Side-chain recognition between a minibinder and Bifidobacterium flavodoxin

Target, Bifidobacterium flavodoxin: MNKRKVVTYFSITGTTERAARLLVEAAGADVVPIEAQTPYSSADVDWRNKQSRCVAEHEDPALRPEIASAPNAGEYDVIFLGYPLWWEQAPNIIRSFLESQQWEGKTIIPFATSSSSISGSDGKHLHSSASDADWKEGRRITYRDTVQSLGRWIQQLGIE

Starting minibinder, 63 residues: NEEEEFLKLYEQYQAAEKRVLELAEKGDEDSDKLNELFDLLDEASEELAEYENEYGIYGMLVN

Predicted structure:
């Protein structure tokens, strides 16, 4: 049975996007980015600046940034969900996406990028935003991952 | 000071990572060059992790 698969992701400077494109090739999936209504600039992700947008979002965990475009989960059986780690969690826009969809009967597989930390890559912190989904344990994708290594991971997930 | 040292490491990490992204986008598959960059990123990432723990920023140098 052929599962309809999409890789969707939020990326600002290209790191998460690169990971997503490797995964698209490994999984044989469609690719559709999650795009914010107000795009993020480099200044917006400067955690050193307490006035930056990323810090403001961290300090207001209930904030839901508006989405300009994202995939329709209804078209897919398996959704790979990619994000950079912000303070060991997904950026709030990932919750905006999750909370805008119906997930019953669908599998969500997180993947994250980070400069060092793995914590938050499993996606468990996101389950409350899509409790009706069949969540698989996510992982960190690094710059050393390849189409082949990701293919082995996908086989281990048992998603057919 | 430690903050100054951290910022220099951070800039080195960002430069190497940007170069990786450029090579990937260009389709330049020179594996020796990529492996050199990966080694630099591994070394910098290990040192940065100690500072990231101290500053509470845990791996958020990439987007």
């Amino acid at each position: 049975m052929n599962k309809r698969k999409v890789v969707t992701y939020f990326s600002i400077t290209g790191t998460t996007e690169r990971a997503a494109r490797l995964l698209v090739e490994a999984a044989g999936a469609d690719v559709v980015p999650i795009e914010a209504q107000t795009p993020y600039s480099s200044a917006d992700v400067d955690w050193r600046n307490k006035q930056s947008r990323c810090v403001a979002e961290h300090e207001d965990p209930a904030l839901r940034p508006e989405i300009a475009s994202a995939p329709n989960a209804g078209e897919y059986d398996v959704i790979f969900l990619g994000y950079p780690l912000w303070w060991e969690q997904a950026p709030n826009i990932i919750r905006s996406f999750l909370e805008s969809q119906q997930w019953e009967g669908k599998t969500i597989i997180p993947f994250a990028t980070s400069s060092s930390s793995i914590s938050g890559s499993d996606g468990k912190h996101l389950h409350s935003s899509a409790s009706d989904a069949d969540w698989k344990e996510g992982r960190r994708i690094t710059y050393r991952d390849t189409v082949q290594s990701l293919g082995r991971w996908i086989q281990q997930l048992g998603i057919e | 000071n430690e903050e100054e040292e951290f910022l220099k490491l951070y800039e080195q990490y960002q430069a190497a990572e940007k170069r990786v992204l450029e090579l990937a986008e260009k389709g330049d598959e020179d594996s020796d060059k990529l492996n050199e960059l990966f080694d630099l990123l591994d070394e910098a990432s290990e040192e940065l992790a100690e500072y990231e723990n101290e500053y509470g920023i845990y791996g958020m140098l990439v987007n």

The site on the target comprised the S11–R18 segment, an aromatic patch of W47, W86 and W87, the serine loop S114–S117, and a flank bearing R140, Y143 and R144. The binder met it with two helices and a C-terminal tail. All structures and binding effects described here were estimated by computation and would need confirming by experiment.

Every swap was made in the binder. Each mutant was built from, and compared with, the best design so far, called the reference.

1. L7P+E17K+L21Y altered the first helix, where L7 grazed target R48, E17 hydrogen-bonded to target T15, and L21 rested against target G14 and R18. The mutant was predicted to bind far more weakly. No reliable pose emerged, so a helix-disrupting proline, a reversed charge and a bulky ring all remained possible causes.

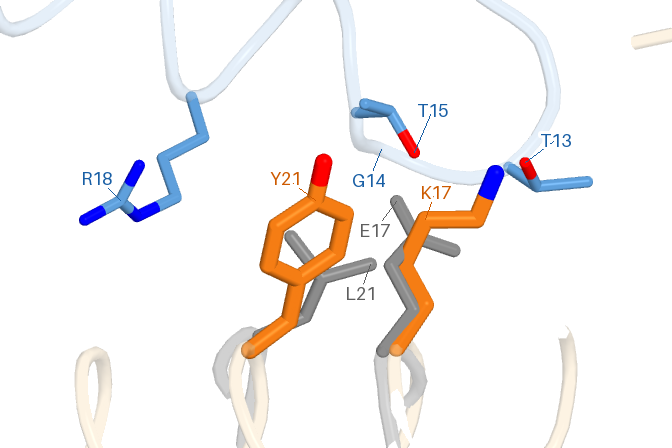
L21Y and E17K, overlaid on the earlier pose near target T13, G14, T15 and R18, with old side chains gray, new ones orange and target residues blue. Throughout, dashed lines are the polar contacts of just the one model drawn; some don't hold up in repeat predictions, and the text doesn't count them.

2. L61D+N63G changed the tail. L61 had touched target W47 and S115, while N63 bonded to target S11–T13 and W86. The modelled interface improved, and this mutant became the reference. D61 hydrogen-bonded to target S115 and, through its backbone, to L85 and W86. Backbone bonds from G63 extended along target S11–T16. Aspartate probably suited the serine loop's hydrogen-bond donors while glycine let the chain end settle closely, although neither swap was tested alone.

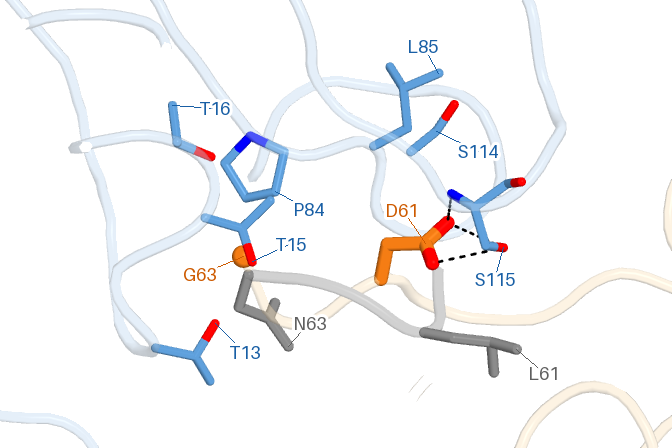
N63G and L61D among target T13, T15, T16, L85, S114 and S115.

3. E17S+D61E shortened the binder's partner for target T15 and lengthened its partner for target S115. Predicted binding was much weaker. S17 scarcely reached the threonine, and E61 kept its backbone bonds but lost the bonds to the serine. Both positions may have depended on a carboxylate held at a particular distance.

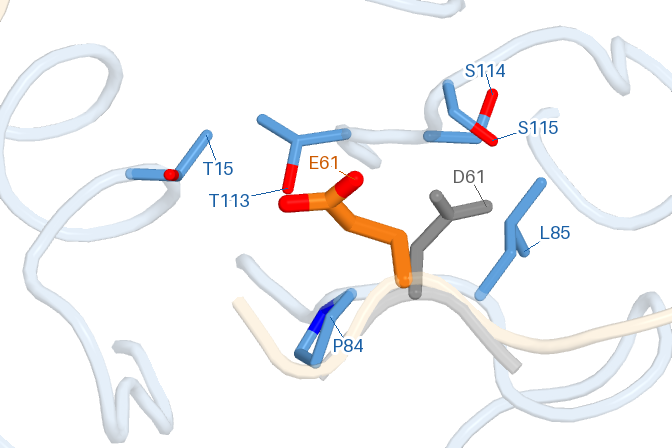
D61E beside target L85, T113, S114 and S115.

4. In L48V+G59I+M60F, the outgoing L48 had brushed target S115 and S116, G59 had shared a backbone bond with target W87, and M60 had lain among target V45, C54 and the tryptophans. The modelled interface deteriorated sharply. V48 touched target S116, while I59 and F60 kept their predecessors' partners. The contacts did not explain the loss, though extra bulk in the tail was a possibility.

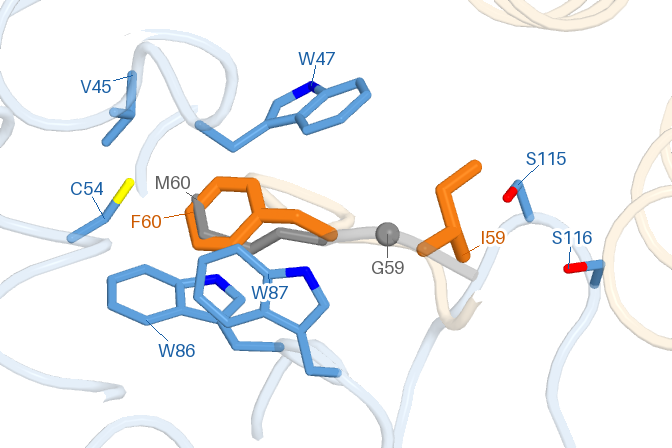
M60F and G59I with target V45, W47, C54, W86 and W87.

5. F38K+Y58L+G59T replaced F38, which lay against target Y143 and R144, Y58, which touched target E88, and G59, backbone-bonded to target W87. This mutant was predicted to bind more tightly and became the reference. T59 kept the backbone bond and added a hydrogen bond to target S115, L58 reached target W87, and K38 retained target Y143 despite approaching the like charge of R18. Threonine branches as isoleucine does, so its hydroxyl may have offered what I59 could not, although the credit could not be apportioned.

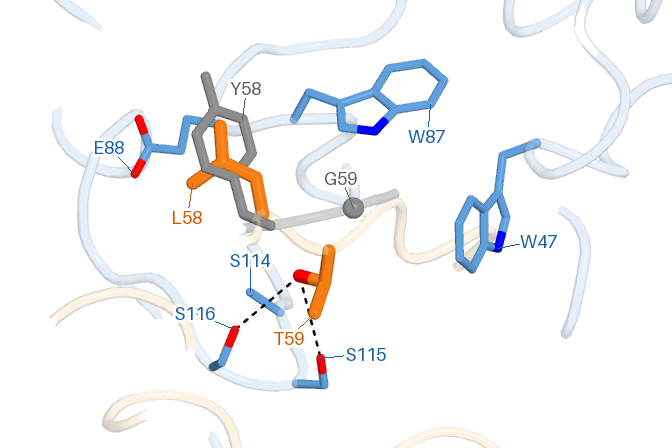
G59T and Y58L near target W47, W87, E88 and S115.

6. L21N+L41F exchanged two leucines, the first lying on target G14, T15 and R18, the second on target Y143. A large deterioration of the modelled interface followed. N21 hydrogen-bonded to target T13 and T15, and F41 stayed on the tyrosine, but binder S45 lost its bond to target R140. The new polar bonds perhaps failed to repay the loss of nonpolar packing.

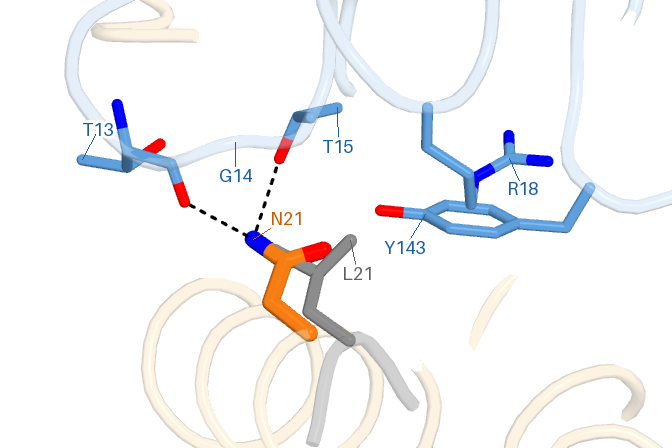
L21N facing target T13, G14, T15 and R18.

7. L21T+L41F+S45Q replaced the same leucines together with S45, which hydrogen-bonded to target R140 and the S115 backbone. The mutant was expected to bind far more weakly. It could not be placed on the target with confidence, leaving no contacts from which to infer a cause.

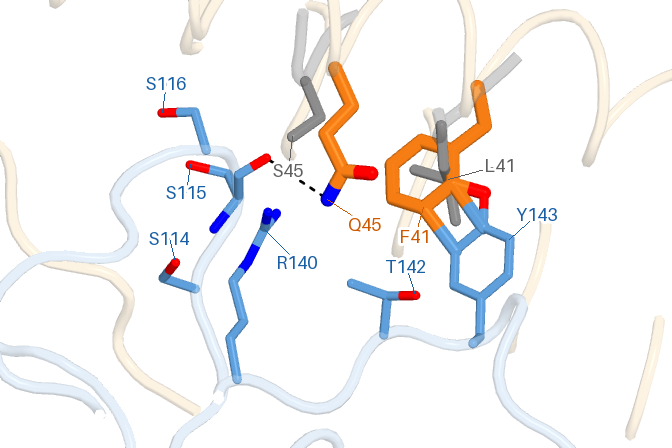
S45Q and L41F with target S115, S116, R140 and Y143.

8. Y10E+E11L+S45G removed a ring from target W47, a glancing contact with target R48, and the serine bridging target S115 and R140. The modelled interface deteriorated greatly. E10 formed a salt bridge with target R48, but L11 found no lasting partner and G45 only skimmed the serine loop. The new ion pair apparently could not offset the lost packing and hydrogen bonds, and glycine may also have loosened the helix.

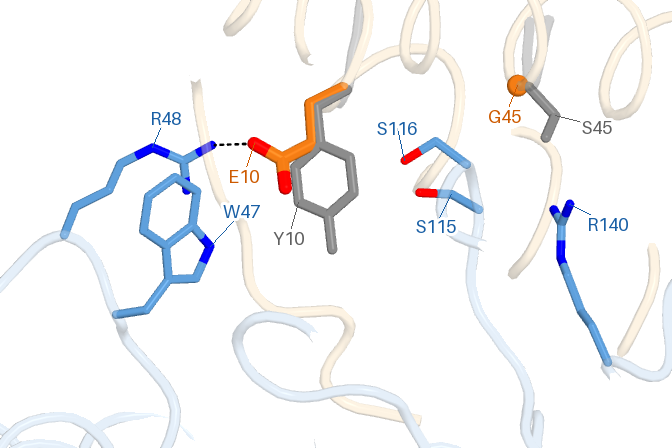
S45G and Y10E near target W47, R48, S115 and R140.

9. A24K+L48K put lysines in place of A24, which had no persistent contact, and L48, which leaned on target S115. Much weaker binding was predicted. K24 hydrogen-bonded to the backbone of target Y143, and K48 to target S115 and S116, yet binder E17 lost its bonds to target T15 and Y143. The added bonds seemed to come at the expense of more valuable ones.

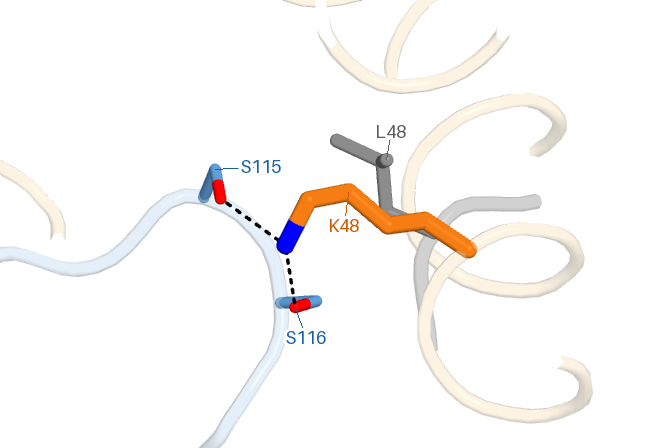
L48K beside target S115 and S116.

10. A24R+L48I+L58F changed the unengaged A24, L48 on target S115, and L58 on target W87 and E88. The modelled interface deteriorated markedly. R24 bonded to the target backbone at Y143 and D145, I48 moved to target S116, and F58 kept only target W87. Binder E17 again lost its hydrogen bonds, suggesting that a long basic residue at position 24 disturbed the seating of the first helix.

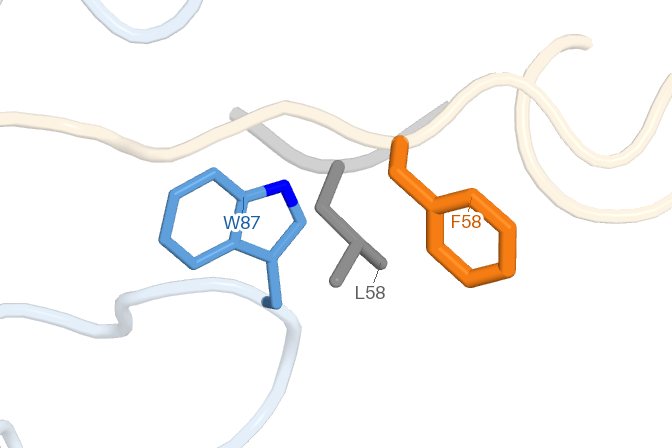
L58F against target W87, with the earlier binder overlaid on the new pose.

11. F6E+E17S replaced F6, by then without a stable contact, and E17, which hydrogen-bonded to and lay against target T15 and Y143. The mutant was predicted to bind far more weakly. E6 remained unengaged, and S17 held the tyrosine but not the threonine. Serine was probably too short to span both, although an effect of F6E on the binder's fold could not be excluded.

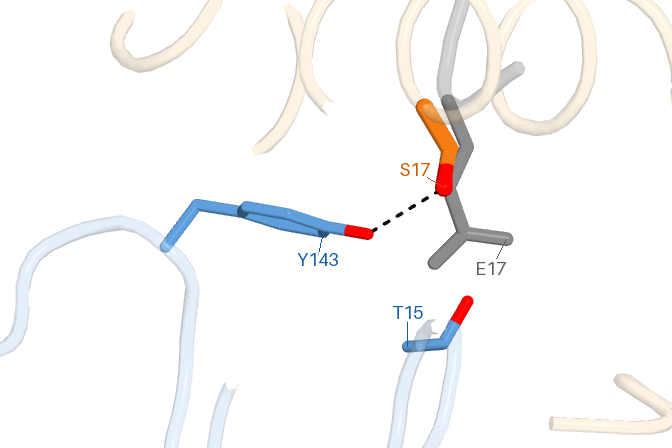
E17S with target T15 and Y143.

12. E17Q+A24G+V62S involved the same bridging glutamate, the contact-free A24, and V62, which touched target I12, T13 and V45 and made a backbone bond to W86. The modelled interface deteriorated severely. Q17 lost the hydrogen bond to target T15, G24 touched nothing steadily, and S62 retained only target V45. Loss of the charge, a more flexible helix, or a hydroxyl beside a nonpolar partner could each have contributed.

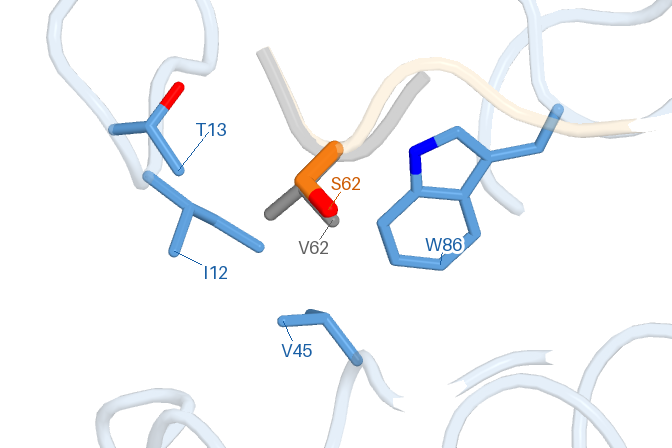
V62S among target I12, T13, V45 and W86.

13. E11F+G63N replaced E11, at the edge of target R48, and G63, whose backbone bonded along target S11–T16. Predicted binding weakened greatly. F11 had no steady partner, while N63 kept the backbone bonds and added contacts with target P84 and T113. Binder E17, however, lost its hydrogen bonds. A terminal side chain pressing on target T15 may have displaced the glutamate.

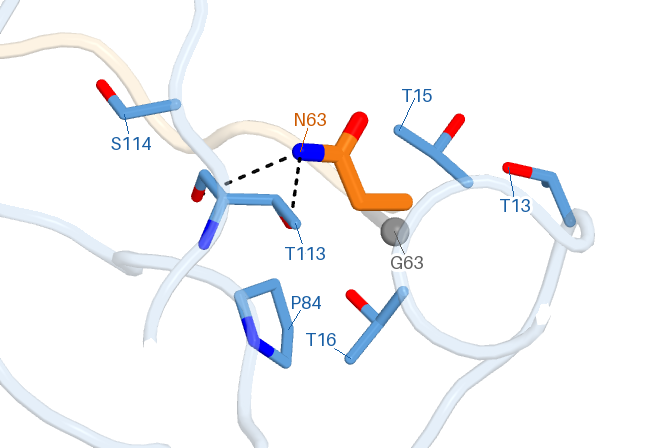
G63N near target T13, T15, T16, P84 and T113.

14. D42E+E52Y+L58E altered a salt bridge to target R144, a glutamate bonded to target S117 near the like-charged E88, and a leucine on target W87 and E88. The modelled interface was essentially unchanged in quality, and the reference stayed. E42 lay against target Y143 and R144, binder E46 formed a salt bridge to that arginine, and Y52 hydrogen-bonded to target E88. Since E58 now sat near that same acid, one repulsion had plausibly been traded for another.

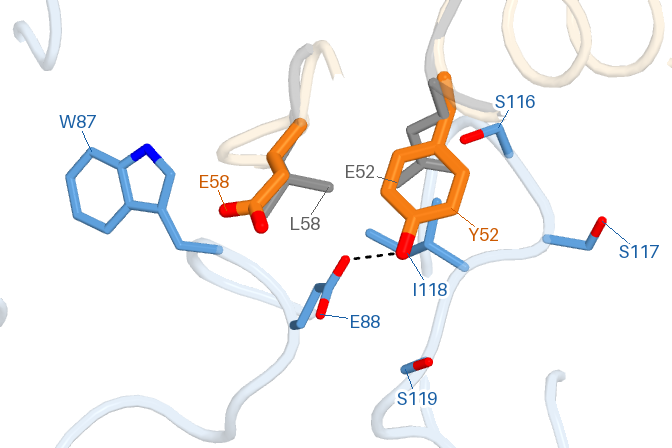
E52Y and L58E beside target W87, E88, S117 and I118.

15. E29D+M60F+G63R changed a loop residue without steady contacts, the methionine in the target's tryptophan patch, and the glycine held by target S11–T16. The mutant was computed to bind much more weakly. D29 stayed unengaged, F60 added target V45, and R63 pressed against target T15, T113 and S114. As with G63N, binder E17 lost its bonds, again suggesting competition for space.

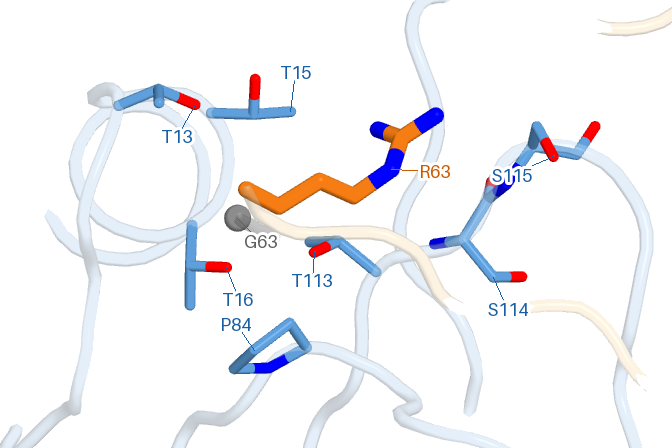
G63R with target T15, T16, P84, T113 and S114.

16. E29S+S45D+M60F replaced the same loop residue and methionine, plus the serine bonded to target S115 and R140. The modelled interface deteriorated steeply. S29 made no lasting contact, and F60 again reached target V45. D45 gained a salt bridge with target R140 but gave up the bond to S115. That loss may have mattered, as may the rigid ring of F60, which had fared poorly in every combination but was never isolated.

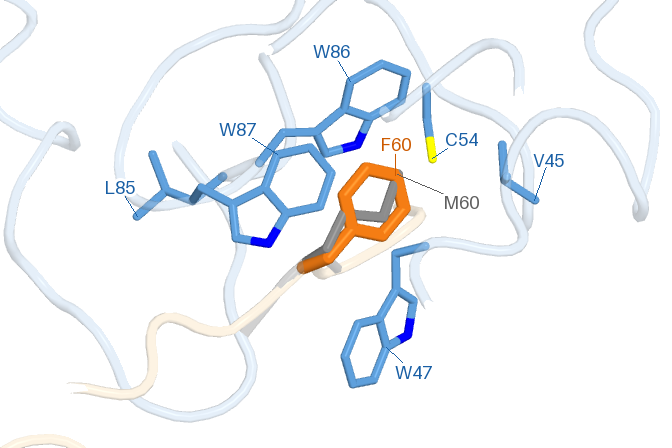
M60F among target V45, W47, C54, W86 and W87.

17. E17V+A24G exchanged the glutamate spanning target T15 and Y143, along with the unengaged alanine. Binding was predicted to be far weaker. V17 touched only the tyrosine, G24 had no partner, and binder L21 lost target G14 and T15. New contacts from binder Y10, Y13 and Q14 to target S115 suggested that the helix had shifted without its polar anchor.

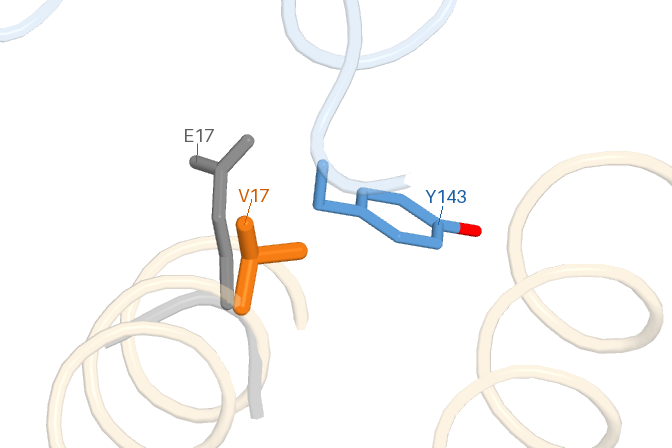
E17V beside target Y143, with the earlier binder overlaid on the new pose.

18. E52N+M60A+V62A replaced E52, bonded to target S117 near E88, M60, lying on target C54 and the tryptophans, and V62, touching target I12, T13 and V45. The modelled interface improved, making this mutant the reference. N52 kept the serine bond without the like-charge pairing, A60 still touched the tryptophans, and A62 retained target V45. Binder Y10 gained a hydrogen bond to target W47, and binder T59 settled against that ring. Relieved repulsion and a slimmer tail were plausible contributors. A62 shed the same contacts as S62 had, so those contacts appeared dispensable.

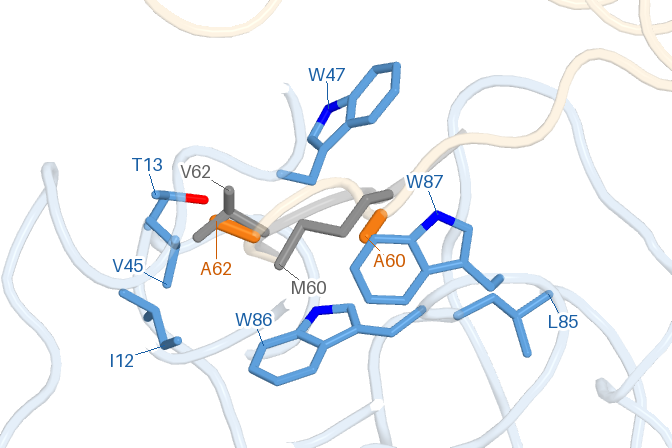
M60A and V62A near target I12, T13, V45, W47, W86 and W87.

The best design was mutant 18, which carried F38K+E52N+Y58L+G59T+M60A+L61D+V62A+N63G. Its interface was modelled with confidence, and it was predicted to bind far more tightly than the starting design.

Final minibinder: NEEEEFLKLYEQYQAAEKRVLELAEKGDEDSDKLNELKDLLDEASEELAEYNNEYGILTADAG

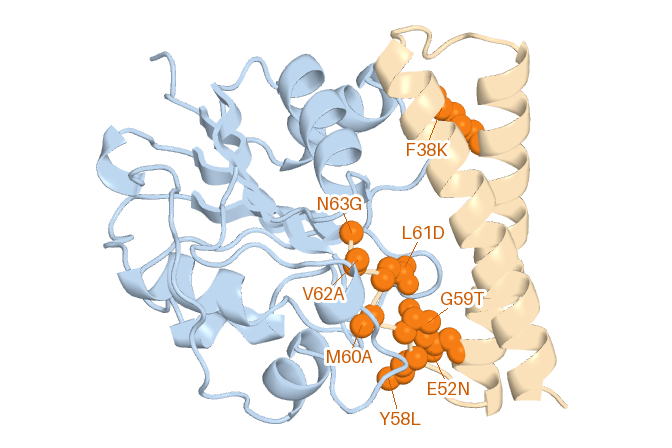
The final complex, with the target pale blue, the binder pale orange and side chains that differ from the start as orange spheres.

Against this target, the predictions favored a compact binder tail that bonded largely through its backbone. It had glycine at position 63 against target S11–T16, aspartate at 61 for target S115, alanines at 60 and 62 beside the target's tryptophans and V45, and threonine at 59 against target W47 and W87. Because swaps always came in groups, these individual preferences were inferences.

On the binder's helices, the predictions favored glutamate at 17 to span target T15 and Y143, leucine at 21 over target G14–R18, and serine at 45 between target S115 and R140. Supporting these were tyrosine at 10 on target W47, leucines at 41 and 48 on target Y143 and the serine loop, an acid near target R144, and a neutral polar residue at 52.

The predictions disfavored combinations that enlarged positions 60, 61 or 63, placed a long basic residue at 24, or introduced proline or glycine into a helix. Above all, they favored preserving the reach of binder E17 to target T15, since every mutant that lost that hydrogen bond was predicted to bind far more weakly, whatever contacts it gained.